A flat, greasy surface gives a binder few charges to pair with, so the fit must come mostly from the shapes of nonpolar side chains. That is the problem posed by this outer membrane protein beta-barrel domain-containing protein from Polyangiaceae, whose site consists largely of aromatic and aliphatic residues on strands and loops. Every structure and outcome here is a computer prediction, with no binding measured.

Target sequence: MKALKLFTSTALATATLLSVAPEAAASIKNPNDHPQYRAELEPHINSIFWRYNYAGAPRGRFRSFGDPEFGAGFRASIELADPAFIPKLNNTVAISFGVDFTNCQYCREDFWVWVPVTLQWNFFFNDKWSAFGDIGAVLRSDGFFADVYADPAFMLGGRYHFNDDIALTLRAGLPFITFGVSFFVGR

Starting binder: GKELSDEERLELPYKIVSSYPDYMIEEAEEAVDDDDEDGKAFLAYLKLLYSIAKAFFAYLKSQLQ

Predicted structure:
């Protein structure tokens, strides 16, 4: 009976993968099958639907969820490894940093300034779709650096690649939801 | 040398990523009062992010075998 359960689970997973694998080389298993680049430059718009209150996100007092703050920003991601931690998979690692501005409904300055610094782990599924995770920290400032805070950052994202050079990029998590365009440069 | 198989390399980040969202959820639950609807919505959002991350790592493990 253990063999049957294992067989059923493996068969279902295999059937699912085979449903997408007939594409040229199911890119997730081909470490070289992704756009080559040194840097990703990502202008985006952003939104925050909640408040870190401080000191490791969920411990803080939350304001309202559904009372969003909005803005724009920019992210640069510099490739550190290709392939990254899992050599048999199509993955890369980058260091990401940038600047974001959002309005601030609950502070005396009119806006927050955010400086995210994260490790970005990318996975490429095929020539159109990739996913990534960001883990790290974000410096947050009330206005232009009047008060500076550090908060944890944890975000998940995905990209639709128009070609090797340009993609639409969506990110959601803590602290941001972002939507923008990524330009892959330095080939 | 056997400690560095690709399956083992994936298992470490998987455990870290899985534990980090759990830690954040526990912290959020301590901060959310029973009558805090916005806090409850935020907690649901965190649980969703956690579920997506776990599902994704399960998918990656299936790709290795």
């Amino acid at each position: 009976m253990k063999a049957l359960k294992l067989f059923t689970s493996t068969a279902l997973a295999t059937a699912t993968l085979l449903s997408v694998a007939p594409e040229a080389a199911a890119s997730i298993k081909n470490p070289n099958d992704h756009p080559q680049y040194r840097a990703e430059l990502e202008p985006h718009i952003n939104s925050i639907f909640w408040r870190y209150n401080y000191a490791g996100a969920p411990r803080g007092r939350f304001r309202s969820f559904g009372d969003p703050e909005f803005g724009a920003g920019f992210r640069a991601s510099i490739e550190l490894a290709d392939p990254a931690f899992i050599p048999k998979l199509n993955n890369t690692v980058a260091i990401s940093f940038g600047v974001d501005f959002t309005n601030c409904q609950y502070c005396r300055e009119d806006f927050w300034v955010w400086v995210p610094v994260t490790l970005q782990w990318n996975f490429f599924f095929n020539d159109k779709w990739s996913a990534f995770g960001d883990i790290g920290a974000v410096l947050r400032s009330d206005g232009f650096f009047a008060d500076v805070y550090a908060d944890p950052a944890f975000m998940l994202g995905g990209r639709y690649h128009f070609n090797d050079d340009i993609a639409l990029t969506l990110r959601a998590g803590l602290p941001f939801i972002t939507f923008g365009v990524s330009f892959f440069v330095g080939r | 040398g056997k400690e560095l198989s690709d399956e083992e390399r994936l298992e470490l980040p998987y455990k870290i990523v899985s534990s980090y969202p759990d830690y954040m959820i526990e912290e959020a639950e301590e901060a959310v009062d029973d009558d805090d609807e916005d806090g409850k919505a935020f907690l649901a959002y965190l649980k969703l992010l956690y579920s997506i991350a776990k599902a994704f790592f399960a998918y990656l493990k299936s790709q290795l075998q």

The binder, a 65-residue miniprotein, lays two helices against the target. Each step makes replacements in the baseline, the best design so far. Replaced residues always belong to the binder, and the partners they touch belong to the target.

## Step 1: Val32 and Tyr59

We begin with isoleucine in place of Val32 and phenylalanine in place of Tyr59. Val32, in the binder's loop, has no steady partner, while Tyr59, on helix 2, grazes target Ile28 and Phe125.

Predicted binding is essentially unchanged, and the baseline stays. Ile32 also finds no partner, and Phe59 only brushes Ala25 and Phe125. Both positions seem peripheral in this pose.

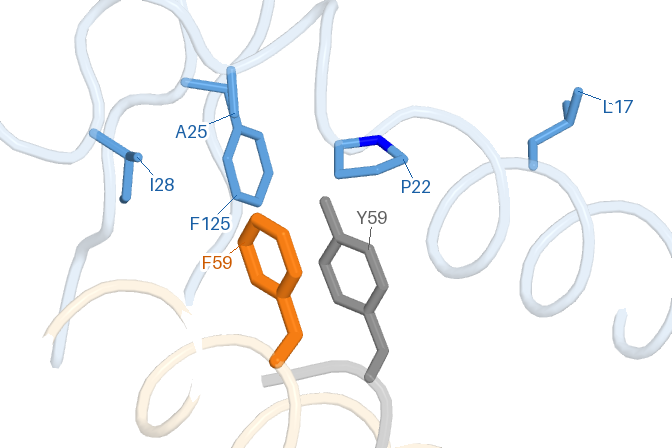
Phenylalanine in place of Tyr59 near target Ala25, Ile28 and Phe125, with the old side chain gray, the new one orange and target residues blue. Each close-up shows one of several predicted models, with close polar atoms joined by dashes; only those that persist from model to model count as bonds in the text.

## Step 2: Asp38

Asp38, on helix 2, rests against target Ser64 and Phe65 and hydrogen-bonds to the Phe65 backbone. This step puts glutamine in its place.

The complex is predicted to be about as stable as before, so Asp38 remains. Gln38 keeps only the packing on Phe65, while binder Met24 gains contact with Phe154. The hydrogen bond appears dispensable.

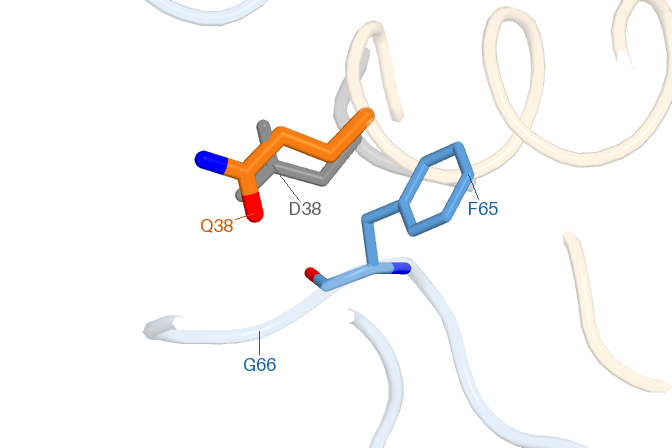
Glutamine in place of Asp38 beside target Phe65 and Gly66, with the old binder laid onto the new pose.

## Step 3: Ala53

Next comes histidine in place of Ala53, a helix 2 residue that scarcely reaches target Phe154 and Leu156.

This replacement is predicted to improve binding and enters the baseline. His53 sits against Phe154, and its ring probably fills space that a methyl group leaves empty. Elsewhere, binder Asp6 trades its backbone hydrogen bond to Lys88 for a salt bridge, and binder Tyr45 loses contact with Trp50.

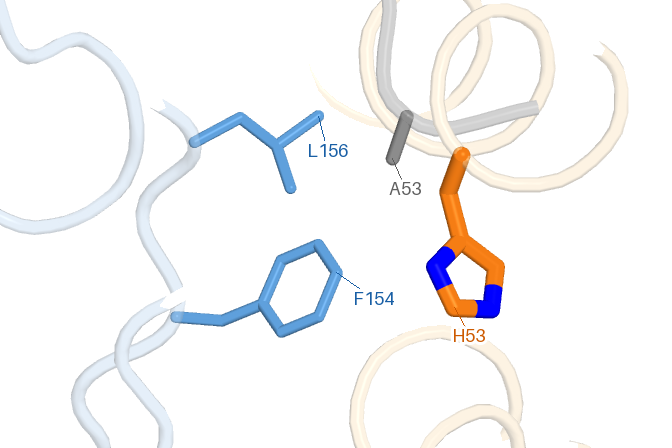
Histidine in place of Ala53, with target Phe154 and Leu156.

## Step 4: Leu10 and Tyr20

Helix 1 receives methionine in place of Leu10 and glutamine in place of Tyr20. Leu10 touches target Ile86, and Tyr20 lies across Ile135, Gly136, Pro152 and Phe154.

The pair is predicted to destabilize the complex severely and is discarded. Met10 still touches Ile86, but Gln20 has no steady contact. Losing a broad ring from a nonpolar patch is the likelier cause, although neither replacement is tested alone.

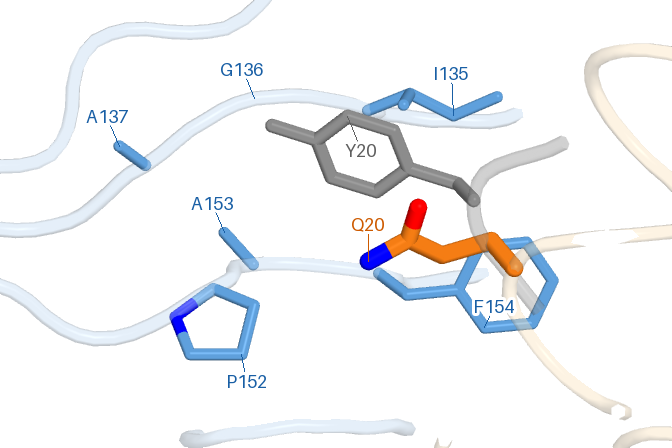
Glutamine in place of Tyr20, with target Ile135, Gly136, Pro152 and Phe154.

## Step 5: Val32

Isoleucine in place of Val32 now appears by itself. In the current baseline, this loop valine leans on target Phe62.

The prediction barely moves, and valine stays. Ile32 makes no lasting contact, which suggests that touching Phe62 from here adds little.

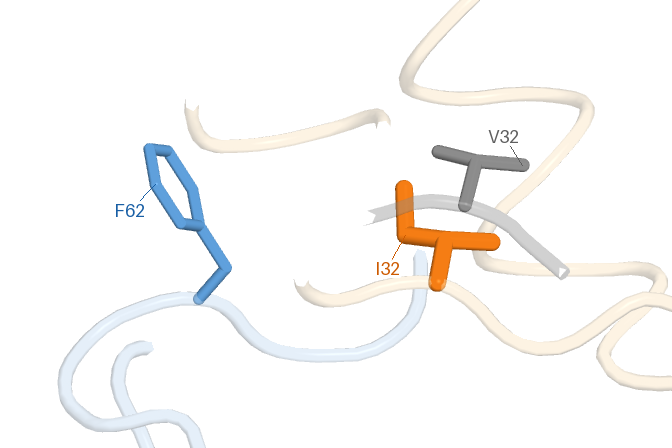
Isoleucine in place of Val32 near target Phe62.

## Step 6: Asp38

Here we try serine in place of Asp38, which currently lies against target Ser64 and Phe65.

No real change in binding is predicted, so the baseline holds. Ser38 keeps both partners and hydrogen-bonds to the Phe65 backbone. With glutamine also tolerated, this position seems to need neither a negative charge nor a particular length.

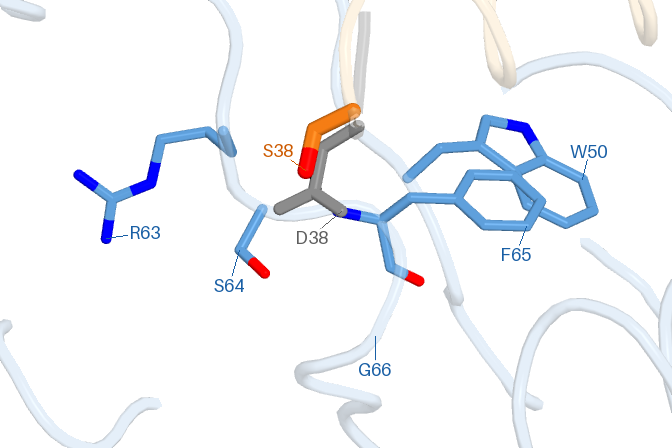
Serine in place of Asp38, with target Ser64, Phe65 and Gly66.

## Step 7: Met24

Met24, on helix 1, nestles among target Pro152, Phe154 and Leu174. Glycine in its place removes the side chain entirely.

Predicted stability stays about level, and methionine is retained. Gly24 has no steady partner, and the pose shifts. Binder Asp6 and Arg9 gain contact with Ile86, and Arg9 hydrogen-bonds to the Phe85 backbone, while Asp6 leaves Lys88 and Tyr20 leaves Phe154. The new contacts may offset the losses.

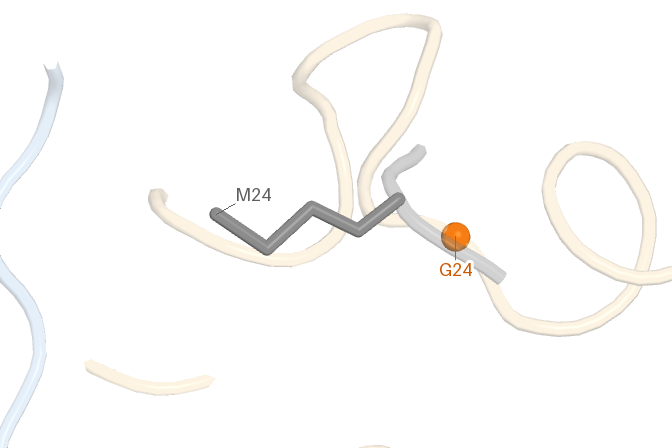
Glycine in place of Met24, with the old binder laid onto the new pose and no target residue close enough to draw.

## Step 8: Leu49

This step puts isoleucine in place of Leu49, which meets target Gly173 from helix 2.

The replacement is predicted to leave binding much as it was and is not kept. Ile49 contacts Phe154 and Leu156 instead, apparently exchanging one nonpolar contact for others of similar worth.

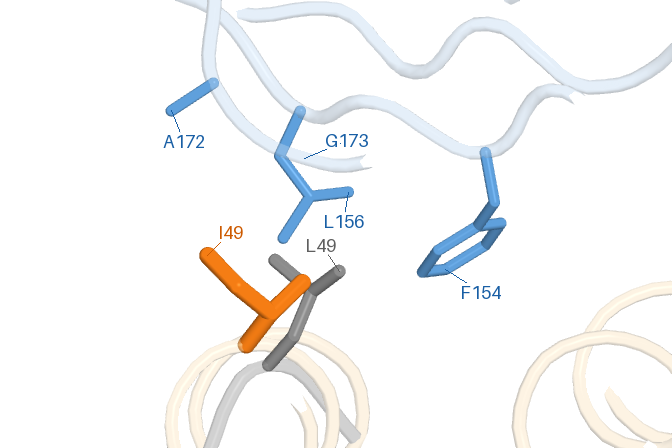
Isoleucine in place of Leu49 among target Phe154, Leu156 and Gly173.

## Step 9: Phe56

Phe56, on helix 2, stacks against target Phe123 and Phe125. We test arginine in its place.

The modelled complex is neither clearly stabilized nor destabilized, so Phe56 stays. Arg56 hydrogen-bonds to the backbones of Phe132 and Gly157, perhaps compensating for the lost aromatic packing. Binder Asp38 also loses Ser64, and binder Leu64 loses Ile86.

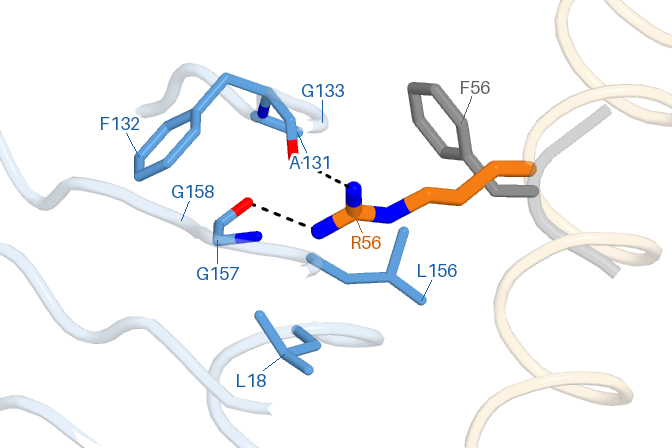
Arginine in place of Phe56, with target Phe132, Leu156 and Gly157.

## Step 10: Arg9 and Pro13

Helix 1 takes methionine in place of Arg9 and alanine in place of Pro13. Arg9 only skims target Phe85, Ile86 and Pro87, while Pro13 contacts Phe85 and Trp121.

Together they are predicted to improve binding greatly, and both join the baseline. Met9 settles onto Phe85 and Ile86, and Ala13 keeps Trp121. Binder Asp6 gains Ile86 and swaps its Lys88 salt bridge for a backbone hydrogen bond, while Met24 adds Ala153. Methionine plausibly suits this oily loop better than a charge does, and alanine restores a helical backbone hydrogen bond that proline cannot donate. Their contributions cannot be separated.

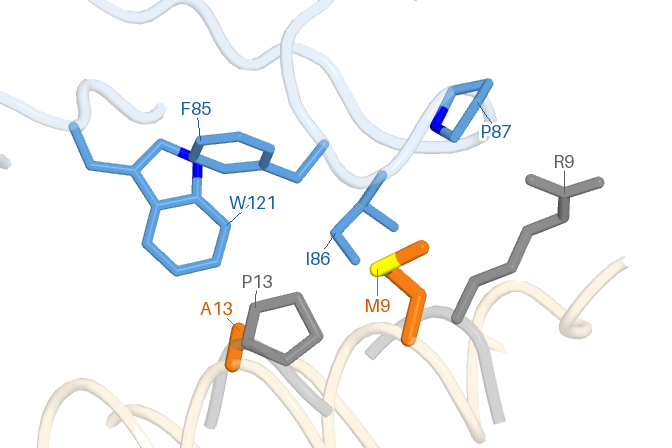
Methionine in place of Arg9 and alanine in place of Pro13, with target Phe85, Ile86, Pro87 and Trp121.

## Step 11: Met24 and Leu48

The replacements are leucine in place of Met24 and valine in place of Leu48. Met24 now touches target Pro152, Ala153, Phe154 and Leu174, and Leu48, on helix 2, touches Ala11.

This combination is predicted to impair binding and is dropped. Leu24 contacts only Phe62, Val48 meets Phe7, and binder Tyr20 loses Gly136. Branched leucine may fit poorly where flexible methionine lies, but this step alone cannot assign the loss.

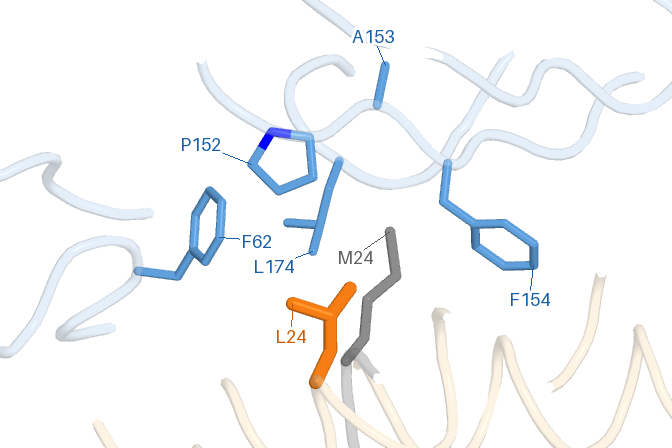
Leucine in place of Met24, with target Phe62, Pro152, Ala153, Phe154 and Leu174.

## Step 12: Asp6 and Ala44

We try valine in place of Asp6 and tryptophan in place of Ala44. Asp6, on helix 1, contacts target Ile86 and Lys88 and hydrogen-bonds to the Lys88 backbone. Ala44, on helix 2, hardly touches target Phe7.

A large destabilization is predicted, and neither is kept. Val6 retains only packing on Lys88. The pose shifts, with Trp44 on target Leu6 and Ser9, and binder Lys47 also on Leu6. Binder Met9 loses Phe85 and Ile86, and Met24 loses Ala153. The missing hydrogen bond, the bulky ring or both could be responsible.

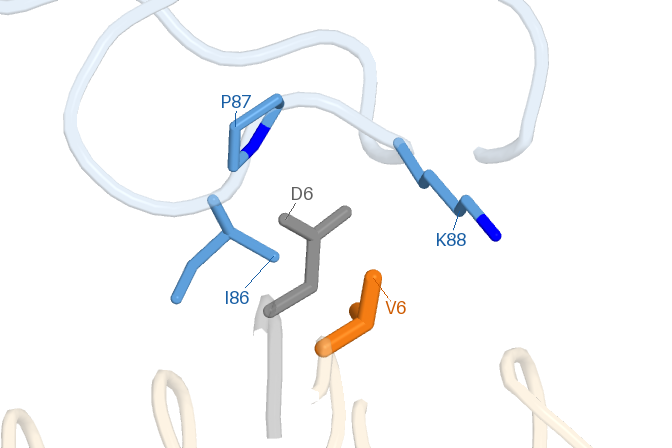
Valine in place of Asp6, with target Ile86, Pro87 and Lys88.

## Step 13: Leu48

Valine in place of Leu48 now comes alone, shortening the side chain that rests on target Ala11.

It is predicted to stabilize the complex, and this design becomes the baseline. Val48 has no steady partner, so the contacts do not explain the gain. The result does point to Leu24 as the liability in step 11.

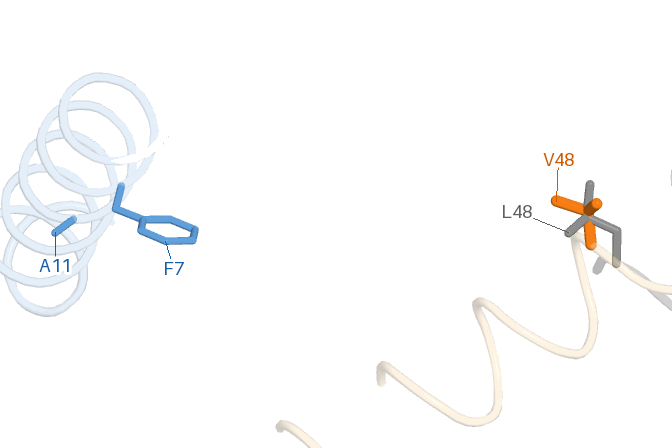
Valine in place of Leu48, with target Phe7 and Ala11.

## Step 14: Tyr45

Tyr45, on helix 2, covers target Phe49, Gly173 and Ile177 and hydrogen-bonds to the Gly173 backbone. This step puts serine in its place.

Binding is predicted to be impaired, so tyrosine stays. Ser45 makes no steady contact, though binder Leu49 picks up Leu156. Serine has a hydroxyl too, but probably lacks the reach to deliver it and offers no ring for packing.

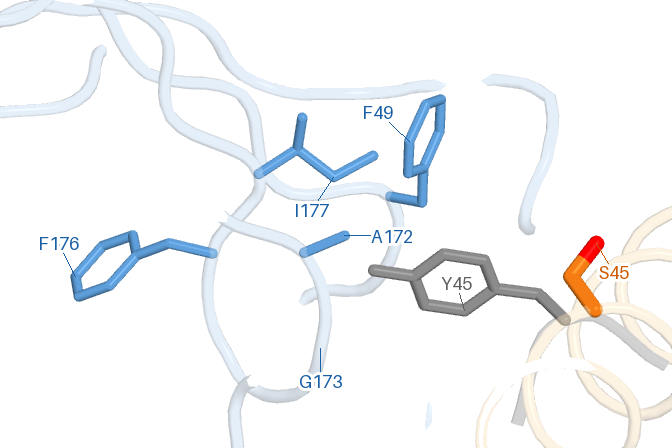
Serine in place of Tyr45, with target Phe49, Gly173 and Ile177.

## Step 15: Met24 and Asp36

Leucine in place of Met24 is paired with phenylalanine in place of Asp36. Met24 contacts target Pro152, Ala153, Phe154 and Leu174, while Asp36, in the loop, just brushes Phe65.

The pair is predicted to destabilize the complex, and the baseline stands. Leu24 keeps only Pro152 and Leu174, and Phe36 lies against Arg63 and Ser64. Leucine is again suspect, though Phe36 may contribute. Since glycine was tolerated on an earlier baseline, leucine's shape may matter more than the lost contacts.

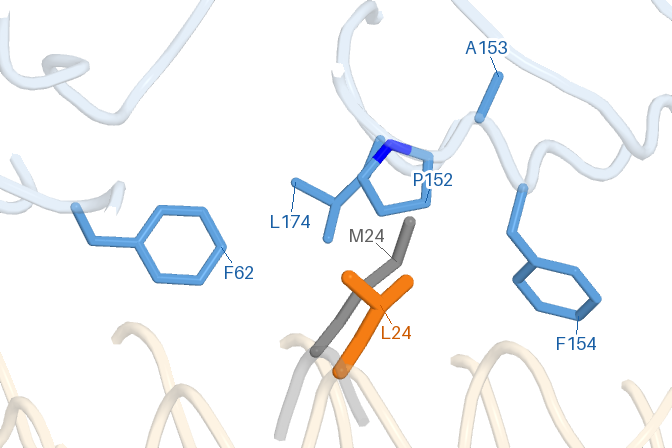
Leucine in place of Met24, with target Pro152, Ala153, Phe154 and Leu174.

## What the target wants

The best design comes from step 13 and carries Met9, Ala13, Val48 and His53. It is predicted to bind far better than the starting design, with a confidently modelled interface.

Final binder: GKELSDEEMLELAYKIVSSYPDYMIEEAEEAVDDDDEDGKAFLAYLKVLYSIHKAFFAYLKSQLQ

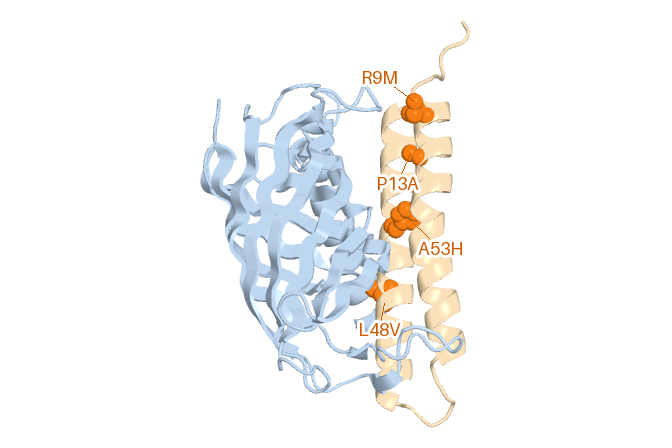
The final complex, with the target pale blue, the binder pale orange and the side chains that differ from the start as orange spheres.

The predictions favor broad nonpolar coverage with a few hydrogen bonds to the target's backbone. Binder Tyr20, Met24 and His53 gather around target Phe154, where rings at 20 and 53 and a flexible chain at 24 fit well. Binder Tyr45 supplies both a ring and a hydrogen bond to target Gly173. Methionine at 9 and alanine at 13 are favored as a pair against target Phe85, Ile86 and Trp121, with binder Asp6 holding Lys88 nearby. Binder Phe42, Phe57 and Leu60 add further nonpolar packing but are untested.

Valine is preferred to leucine at 48, while positions 32, 38, 49, 56 and 59 accept the alternatives tried without predicted gain. The predictions argue against serine at 45, leucine at 24, glutamine at 20 paired with methionine at 10, and valine at 6 paired with tryptophan at 44.